# Designing a nanobody against a RelE family toxin

The target was a type II toxin-antitoxin system RelE family toxin from Halobacteria, possibly one domain of it.

Target sequence: MTYIIDYNNDAADVYSGIDRNRKDIVVNKLYDIATNEFRQPWEWDYKEVHTRAADGRLRVGDDLRVFMSVDQDAEVLRVSDVGHRENLY

Starting nanobody, numbered sequentially along the chain: EVQLAESGGGLVEPGGSLRLSCAASGRSISDDIVGWGRQAPGKQRELVATIYPNGRINYVDSVKGRFTISRDNAKNTVYLQMNSLKPEDTAVYYCNALDTENLIPFRLSWGQGTQVTVSS

Backbone model:
């Protein structure tokens, strides 16, 4: 089974600019989601939101949030933004 | 792009052992997250073992103590040693690899699978 994670340009730019340790945390989380047969958002540390062109927010580590919409039928996670907790201040 | 080839499956009696190999080509997988999953008839695919670039290893509870994942970066290959095999281990075993350095687009690669059958 292939699970596609689609980044928009802004999310890809933010992801590319974070440090190696934070990238590793994000990659590990997305790998777990993509390889796990648990497809329900409540299993992922996921909160429903309607902001940043997203339907939900995945908490990653202490200070990263991944904003996304889940298309379970197409097996795609559409990432619209990646944000630091400090950027909320 | 990485291509993954599984081998080492076969028919084995309960209590027996098999060693699966996942050979990668097209690029190095030394910095990849590499895992083994399995799918039994009529079941959903389940992840069995994972090895991370930093050497961390995870197993599902049902195989702990019986299965061992290992990586040989010089051969660009990941192994799954399966001991004390049980009939419930019968499945097609697939390896997967995720490039942790290039994520656009993010795509988890899977091999074609190798059949493991544990039967008396």
């Amino acid at each position: 089974m292939t699970y596609i994670i689609d980044y928009n340009n802004d999310a890809a730019d933010v992801y590319s600019g974070i440090d190696r340790n934070r990238k590793d945390i994000v990659v590990n989380k997305l790998y777990d989601i993509a390889t796990n047969e648990f497809r329900q958002p409540w299993e992922w540390d996921y909160k429903e939101v309607h902001t940043r062109a997203a339907d939900g927010r995945l908490r990653v580590g202490d200070d990263l949030r991944v904003f996304m919409s889940v298309d379970q039928d197409a097996e795609v996670l559409r990432v619209s933004d990646v944000g630091h907790r400090e950027n909320l201040y | 792009e990485v291509q993954l080839a599984e081998s080492g499956g076969g028919l084995v009696e309960p209590g027996g052992s098999l060693r699966l190999s996942c050979a990668a080509s097209g690029r190095s997988i030394s910095d990849d997250i590499v895992g083994w999953g399995r799918q039994a008839p009529g079941k959903q695919r389940e992840l069995v073992a994972t090895i991370y670039p930093n050497g961390r290893i995870n197993y599902v509870d049902s195989v702990k103590g019986r299965f061992t994942i290992s990586r040989d970066n010089a051969k660009n290959t990941v192994y799954l040693q399966m001991n004390s095999l049980k009939p419930e281990d019968t499945a097609v075993y697939y390896c997967n690899a995720l490039d942790t350095e290039n994520l656009i687009p993010f795509r988890l690669s899977w091999g074609q699978g190798t059949q493991v059958t544990v039967s008396s």

All structures and changes in binding reported here were predicted, not measured.

## Trial 1: I33V/Y52R/L103P

The I33V/Y52R/L103P variant probably bound less strongly than the starting nanobody. The swaps shortened a CDR1 side chain, put a positive charge in CDR2 and stiffened CDR3. Neither design had a reliable binding mode, so contacts could not explain the difference. The start remained the working design.

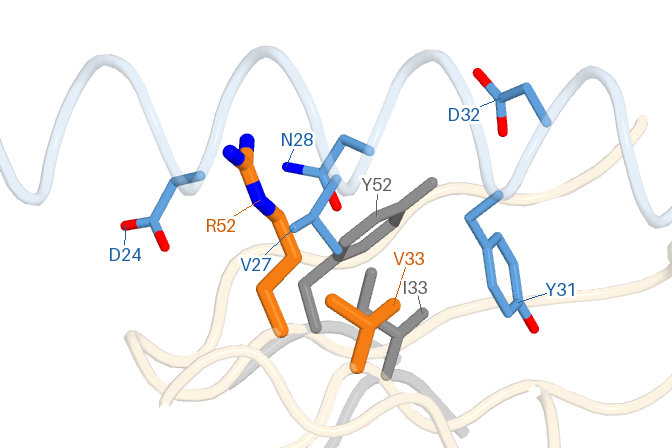
I33V and Y52R with target D24, V27, N28, Y31 and D32; old side chains are gray, new ones orange and target residues blue. Only one of the repeated predictions is pictured each time, with dashes for its possible hydrogen bonds; some don't hold up in repeat predictions, and the text doesn't count them.

## Trial 2: V34A/G35P/F106Y

V34A/G35P/F106Y gave a weaker predicted binder than the working design. It trimmed and constrained CDR1 and added a hydroxyl in CDR3. The model again could not place the nanobody with certainty, and the swaps were dropped.

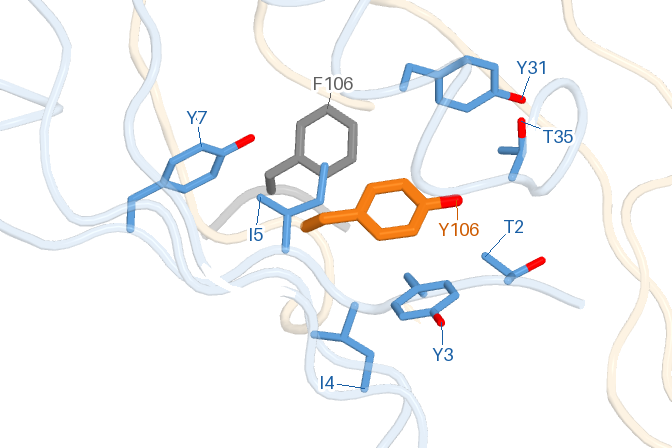
F106Y with target T2, Y3, I4, I5, Y7, Y31 and T35.

## Trial 3: P53I/L103P/F106Q

Judged against the working design, P53I/L103P/F106Q conferred greatly improved predicted binding. A defined complex emerged. In CDR2, I53 lay against D24 on a target helix and made a backbone hydrogen bond to target N28, perhaps helped by the removal of proline's constraint.

In CDR3, Q106 paired backbone to backbone with I5 of the target's N-terminal strand, and both touched and hydrogen-bonded to target Y7. Binder P103 made no lasting contact. No swap could be credited alone, and all three entered the working design.

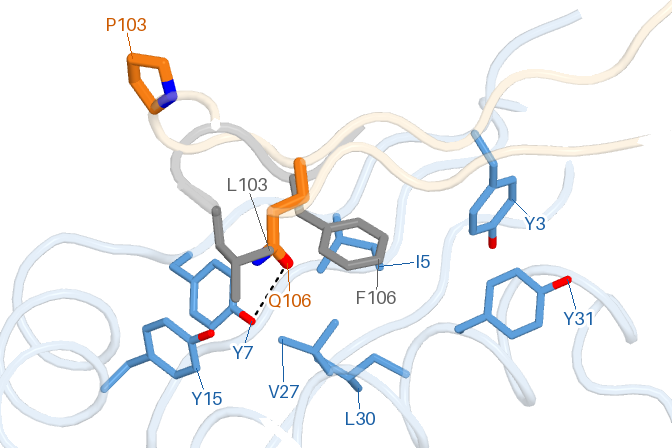
F106Q and L103P with target Y3, I5, Y7, Y15, V27, L30 and Y31.

## Trial 4: G35S/I53V/L98R

From what the model said, G35S/I53V/L98R likely diminished binding greatly. Binder G35 had grazed target Y31, I53 had rested on target D24, and L98 in CDR3 had covered target I5 and Y31. The variant had no dependable placement. A charge on that nonpolar patch was one plausible cause, and the swaps were discarded.

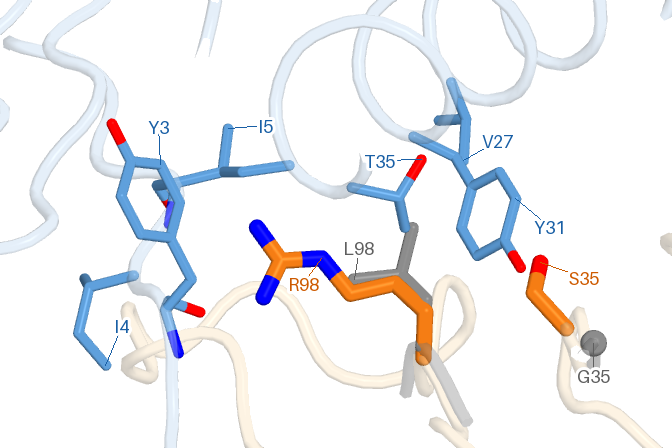
L98R and G35S, laid onto the earlier design's pose, with target Y3, I4, I5, V27, Y31 and T35.

## Trial 5: Y52L

The Y52L variant showed sharply reduced binding in the prediction. Binder Y52 had lain across target N28, Y31 and D32, hydrogen-bonding to D32. With leucine, which lacks both ring and hydroxyl, the complex became uncertain. This partly polar stretch of helix apparently suited tyrosine, which was retained.

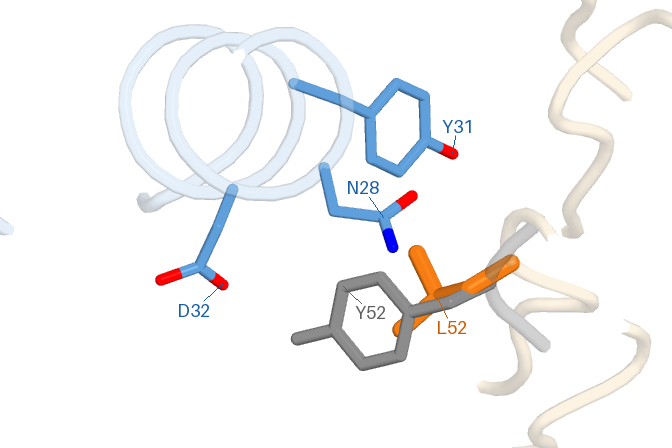
Y52L with target N28, Y31 and D32.

## Trial 6: I53N/T100I/Q106F

With I53N/T100I/Q106F, predicted binding weakened greatly. The swaps altered the binder residues touching target D24, V27 and Y7, respectively, and phenylalanine could not supply glutamine's side-chain hydrogen bonding. No reliable complex remained to show which change mattered, and none was kept.

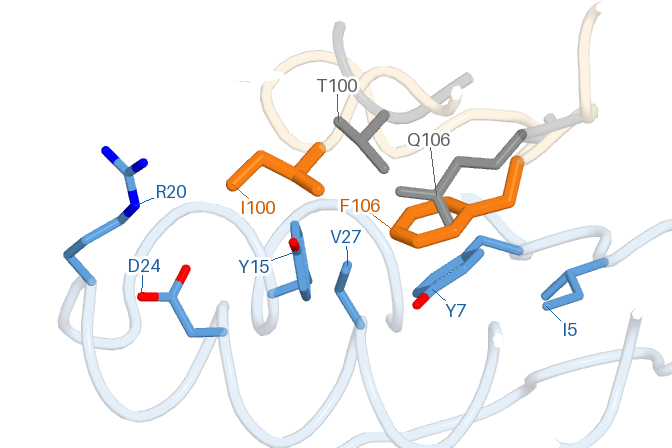
Q106F and T100I with target I5, Y7, Y15, R20, D24 and V27.

## Trial 7: L98D

The L98D variant probably bound far less strongly. Leucine's contacts with target I5 and Y31 gave way to an unresolved binding mode. Burying a carboxylate costs the water around it, so this isolated swap suggested that the patch needed a nonpolar partner. Leucine stayed.

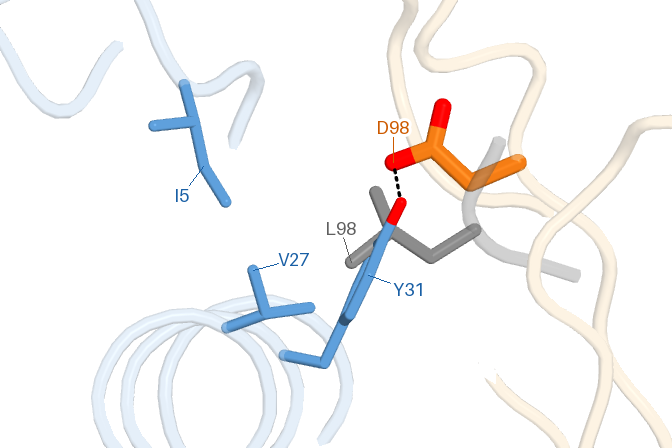
L98D with target I5, V27 and Y31.

## Trial 8: G35M

G35M gave a much weaker predicted binder. Glycine had only brushed target Y31, yet with methionine the model could no longer settle on a complex. The position may have had little room for a side chain, consistent with the earlier variants carrying proline or serine there. Glycine was kept.

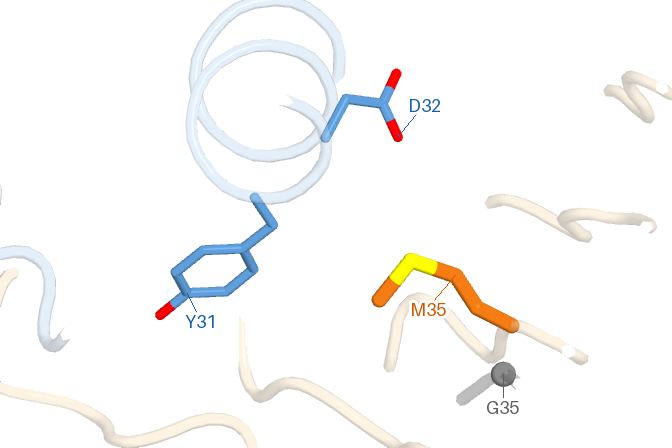
G35M with target Y31 and D32.

## Trial 9: D31N/I104N/P105I

Relative to the working design, D31N/I104N/P105I conferred improved predicted binding. In CDR3, I104 had leaned on target Y7 and A12. N104 instead paired its backbone with Y7, made a further hydrogen bond to that residue's backbone, and hydrogen-bonded to target N9. This plausibly extended the pairing along the strand.

Binder P105 had rested on target I4 and D6, whereas I105 only skimmed I4 through D6. Binder position 31 made no persistent contact in either form, and framework W110 lost its hold on target M1. All three swaps were carried forward, their separate contributions unknown.

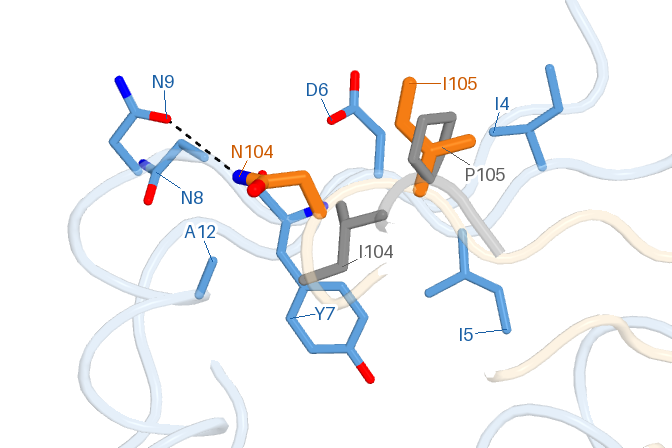
I104N and P105I with target I4, I5, D6, Y7, N8, N9 and A12.

## Trial 10: I53N/N104L/Q106F

According to the model, I53N/N104L/Q106F likely diminished binding. Binder I53 had covered target D24 and V27 and hydrogen-bonded to N28, but N53 merely grazed them. Binder L104 and F106 kept their backbone pairing and lost their other hydrogen bonds. L104 lay against target N9 and A12, and F106 against target I5, Y7, Y15 and V27.

Binder W110 regained its bond to target M1, while binder I33 and L98 lost contact with target N28 and I5, respectively. The added nonpolar contact apparently did not repay these losses, and the variant was set aside.

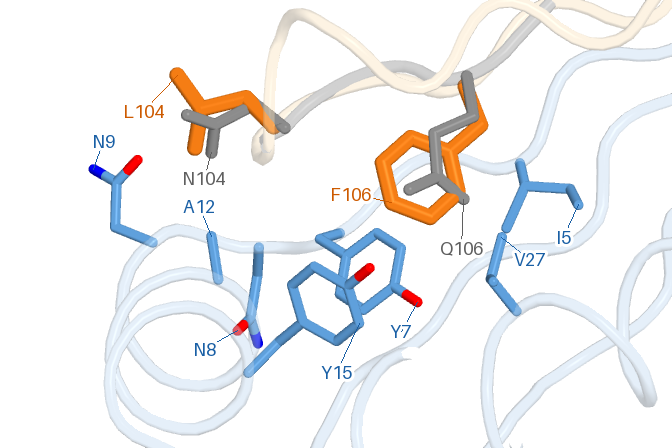
Q106F and N104L with target I5, Y7, N8, N9, A12, Y15 and V27.

## Trial 11: N96K

The N96K variant showed greatly reduced predicted binding. Like asparagine, lysine at this CDR3 position touched and hydrogen-bonded to target Y31, so the local contacts did not explain the drop. Elsewhere, framework R45 lost its backbone hydrogen bond to target R39, and binder L98 left target I5. The longer, charged side chain may have disturbed the wider fit, and N96 was retained.

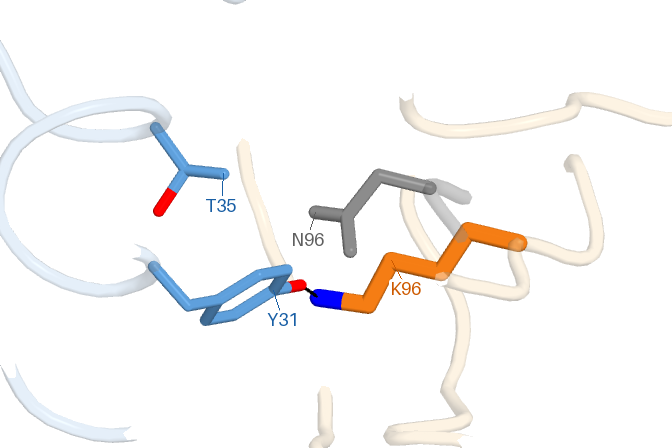
N96K with target Y31 and T35.

## Trial 12: L108W

With L108W, modelled binding weakened sharply. Leucine in CDR3 had nestled among target Y3, Y31, A34 and T35, between strand and helix, making backbone hydrogen bonds to target T2 and Y3. Tryptophan left no trustworthy complex, probably because it was too bulky for that space. The swap was dropped.

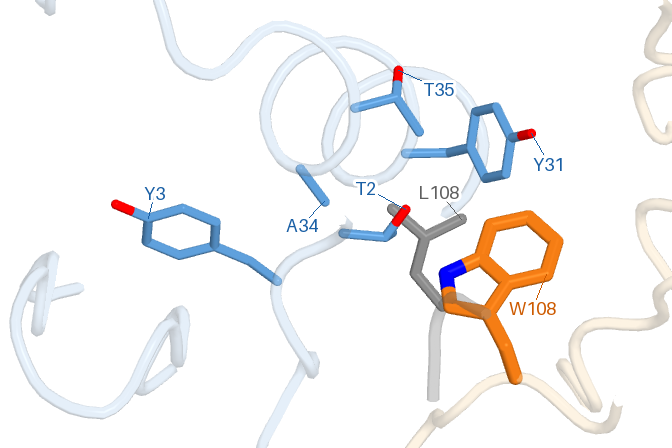
L108W with target T2, Y3, Y31, A34 and T35.

## Trial 13: T50V/N96M/N104H

The T50V/N96M/N104H variant probably bound much less strongly. Binder T50 in CDR2 and N96 had both touched target Y31, with N96 hydrogen-bonding to it, while N104 had bonded to target Y7 and N9. Replacing these small polar residues together left the binding mode uncertain and the cause unresolved. The working design stood.

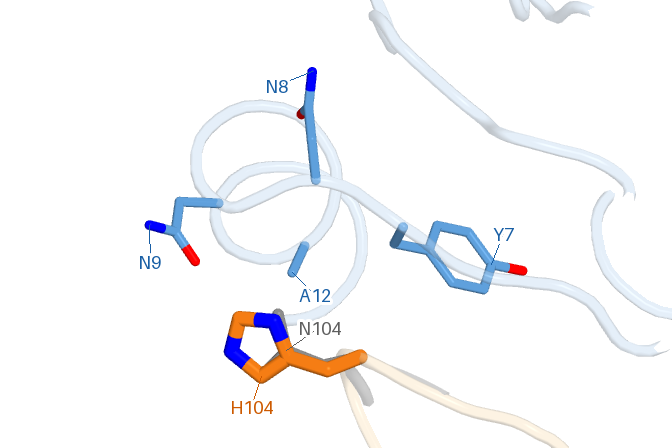
N104H with target Y7, N8, N9 and A12.

## Trial 14: Y52G/N54D/T100N

Y52G/N54D/T100N gave a weaker predicted binder. G52 gave up tyrosine's contacts with target Y31 and D32 and scarcely reached N28. Binder D54 sat more firmly against target D24 than asparagine had, though this brought like charges together. Binder N100 only brushed target Y15 and V27, where threonine had rested on V27. Thinner coverage of the helix was a likely cause, and the swaps were not kept.

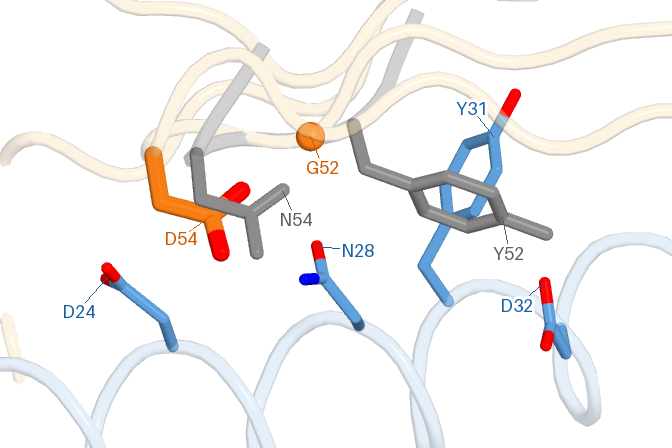
Y52G and N54D with target D24, N28, Y31 and D32.

## Trial 15: L98F

Compared with the working design, L98F conferred improved binding in the model. Phenylalanine kept leucine's contacts with target I5 and Y31 and also reached V27 and L30. Binder W110 recovered its backbone bond to target M1. The larger nonpolar ring seemed to fill the space between strand and helix more completely, and F98 joined the working design.

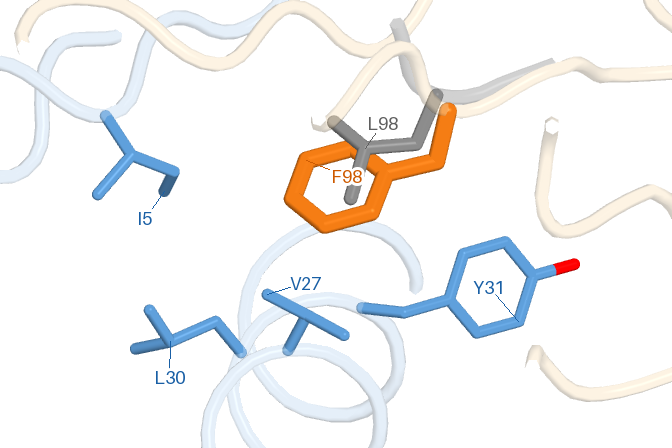
L98F with target I5, V27, L30 and Y31.

## Trial 16: V34L/N54D/T100V

By the model's account, V34L/N54D/T100V likely diminished binding greatly. Binder L34 lost valine's faint contact with target Y31, D54 lost asparagine's with target D24, and V100 still lay on target V27. These small changes explained little, although binder Q44, N96 and R107 also lost close contact with target R39, Y31 and T2, respectively. The variant was discarded.

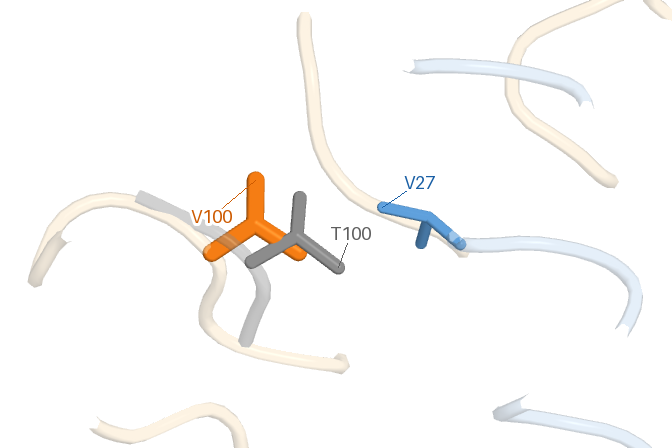
T100V with target V27.

## Trial 17: F98Y

The F98Y variant showed much reduced predicted binding. Tyrosine still touched target I5, V27 and Y31, but no longer L30. Binder T100 gained a backbone hydrogen bond to target Y15, E101 a salt bridge with target R20, and P103 a contact with target A12.

However, binder I53 lost its bond to target N28, N104 its extra bond to the target Y7 backbone, and Q44 its close contact with target R39. The added hydroxyl was probably unwelcome in a nonpolar site and shifted the interface. F98 was retained.

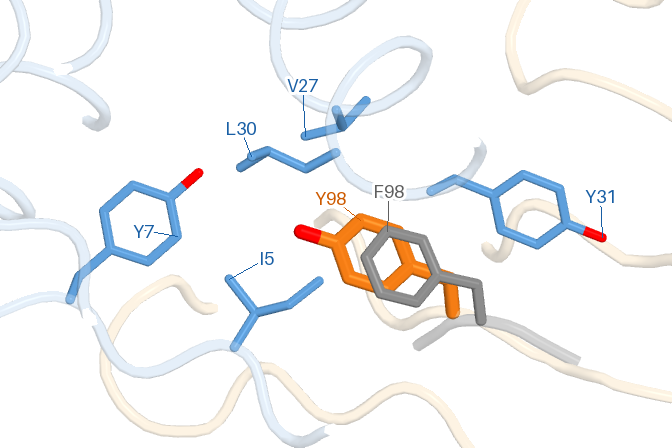
F98Y with target I5, Y7, V27, L30 and Y31.

## What this target wants from a binder

The best design came from trial 15 and carried D31N/P53I/L98F/L103P/I104N/P105I/F106Q. It was predicted to bind far better than the start, with moderate confidence in its interface.

Final sequence: EVQLAESGGGLVEPGGSLRLSCAASGRSISNDIVGWGRQAPGKQRELVATIYINGRINYVDSVKGRFTISRDNAKNTVYLQMNSLKPEDTAVYYCNAFDTENPNIQRLSWGQGTQVTVSS

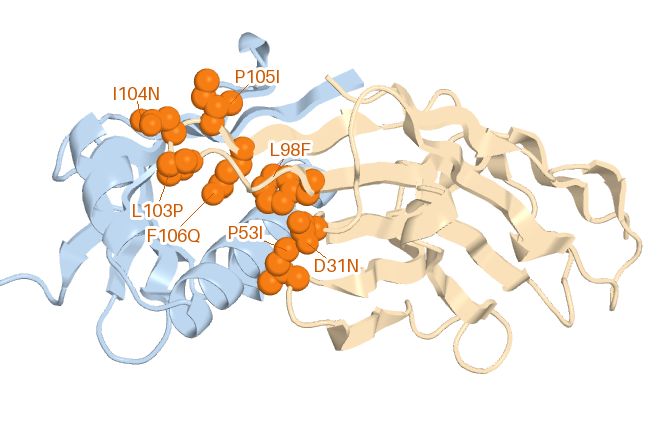
The final complex, with the target pale blue, the binder pale orange and side chains that differ from the start as orange spheres.

The predictions favored a binder that gripped both the target's N-terminal strand and the helix around its Y31. Along the strand, binder N104, Q106, L108 and W110 paired backbones with target Y7, I5, Y3 and M1, respectively. Amides were favored at 104 and 106, although neither was tested alone. Between strand and helix, the predictions preferred nonpolar side chains of the right size: phenylalanine at 98 and leucine at 108.

On the helix, they favored binder Y52 for its ring and its hydrogen bond to target D32, with G35 and N96 beside target Y31. Binder I33, L47, T50, I53 and T100 completed that face, while framework Q44 and R45 held target R39.

The predictions disfavored a charge or hydroxyl at binder position 98, lysine at 96, added bulk at 35 or 108, and loss of the tyrosine at 52. New contacts at the edges did not bring better predicted binding when established ones were lost.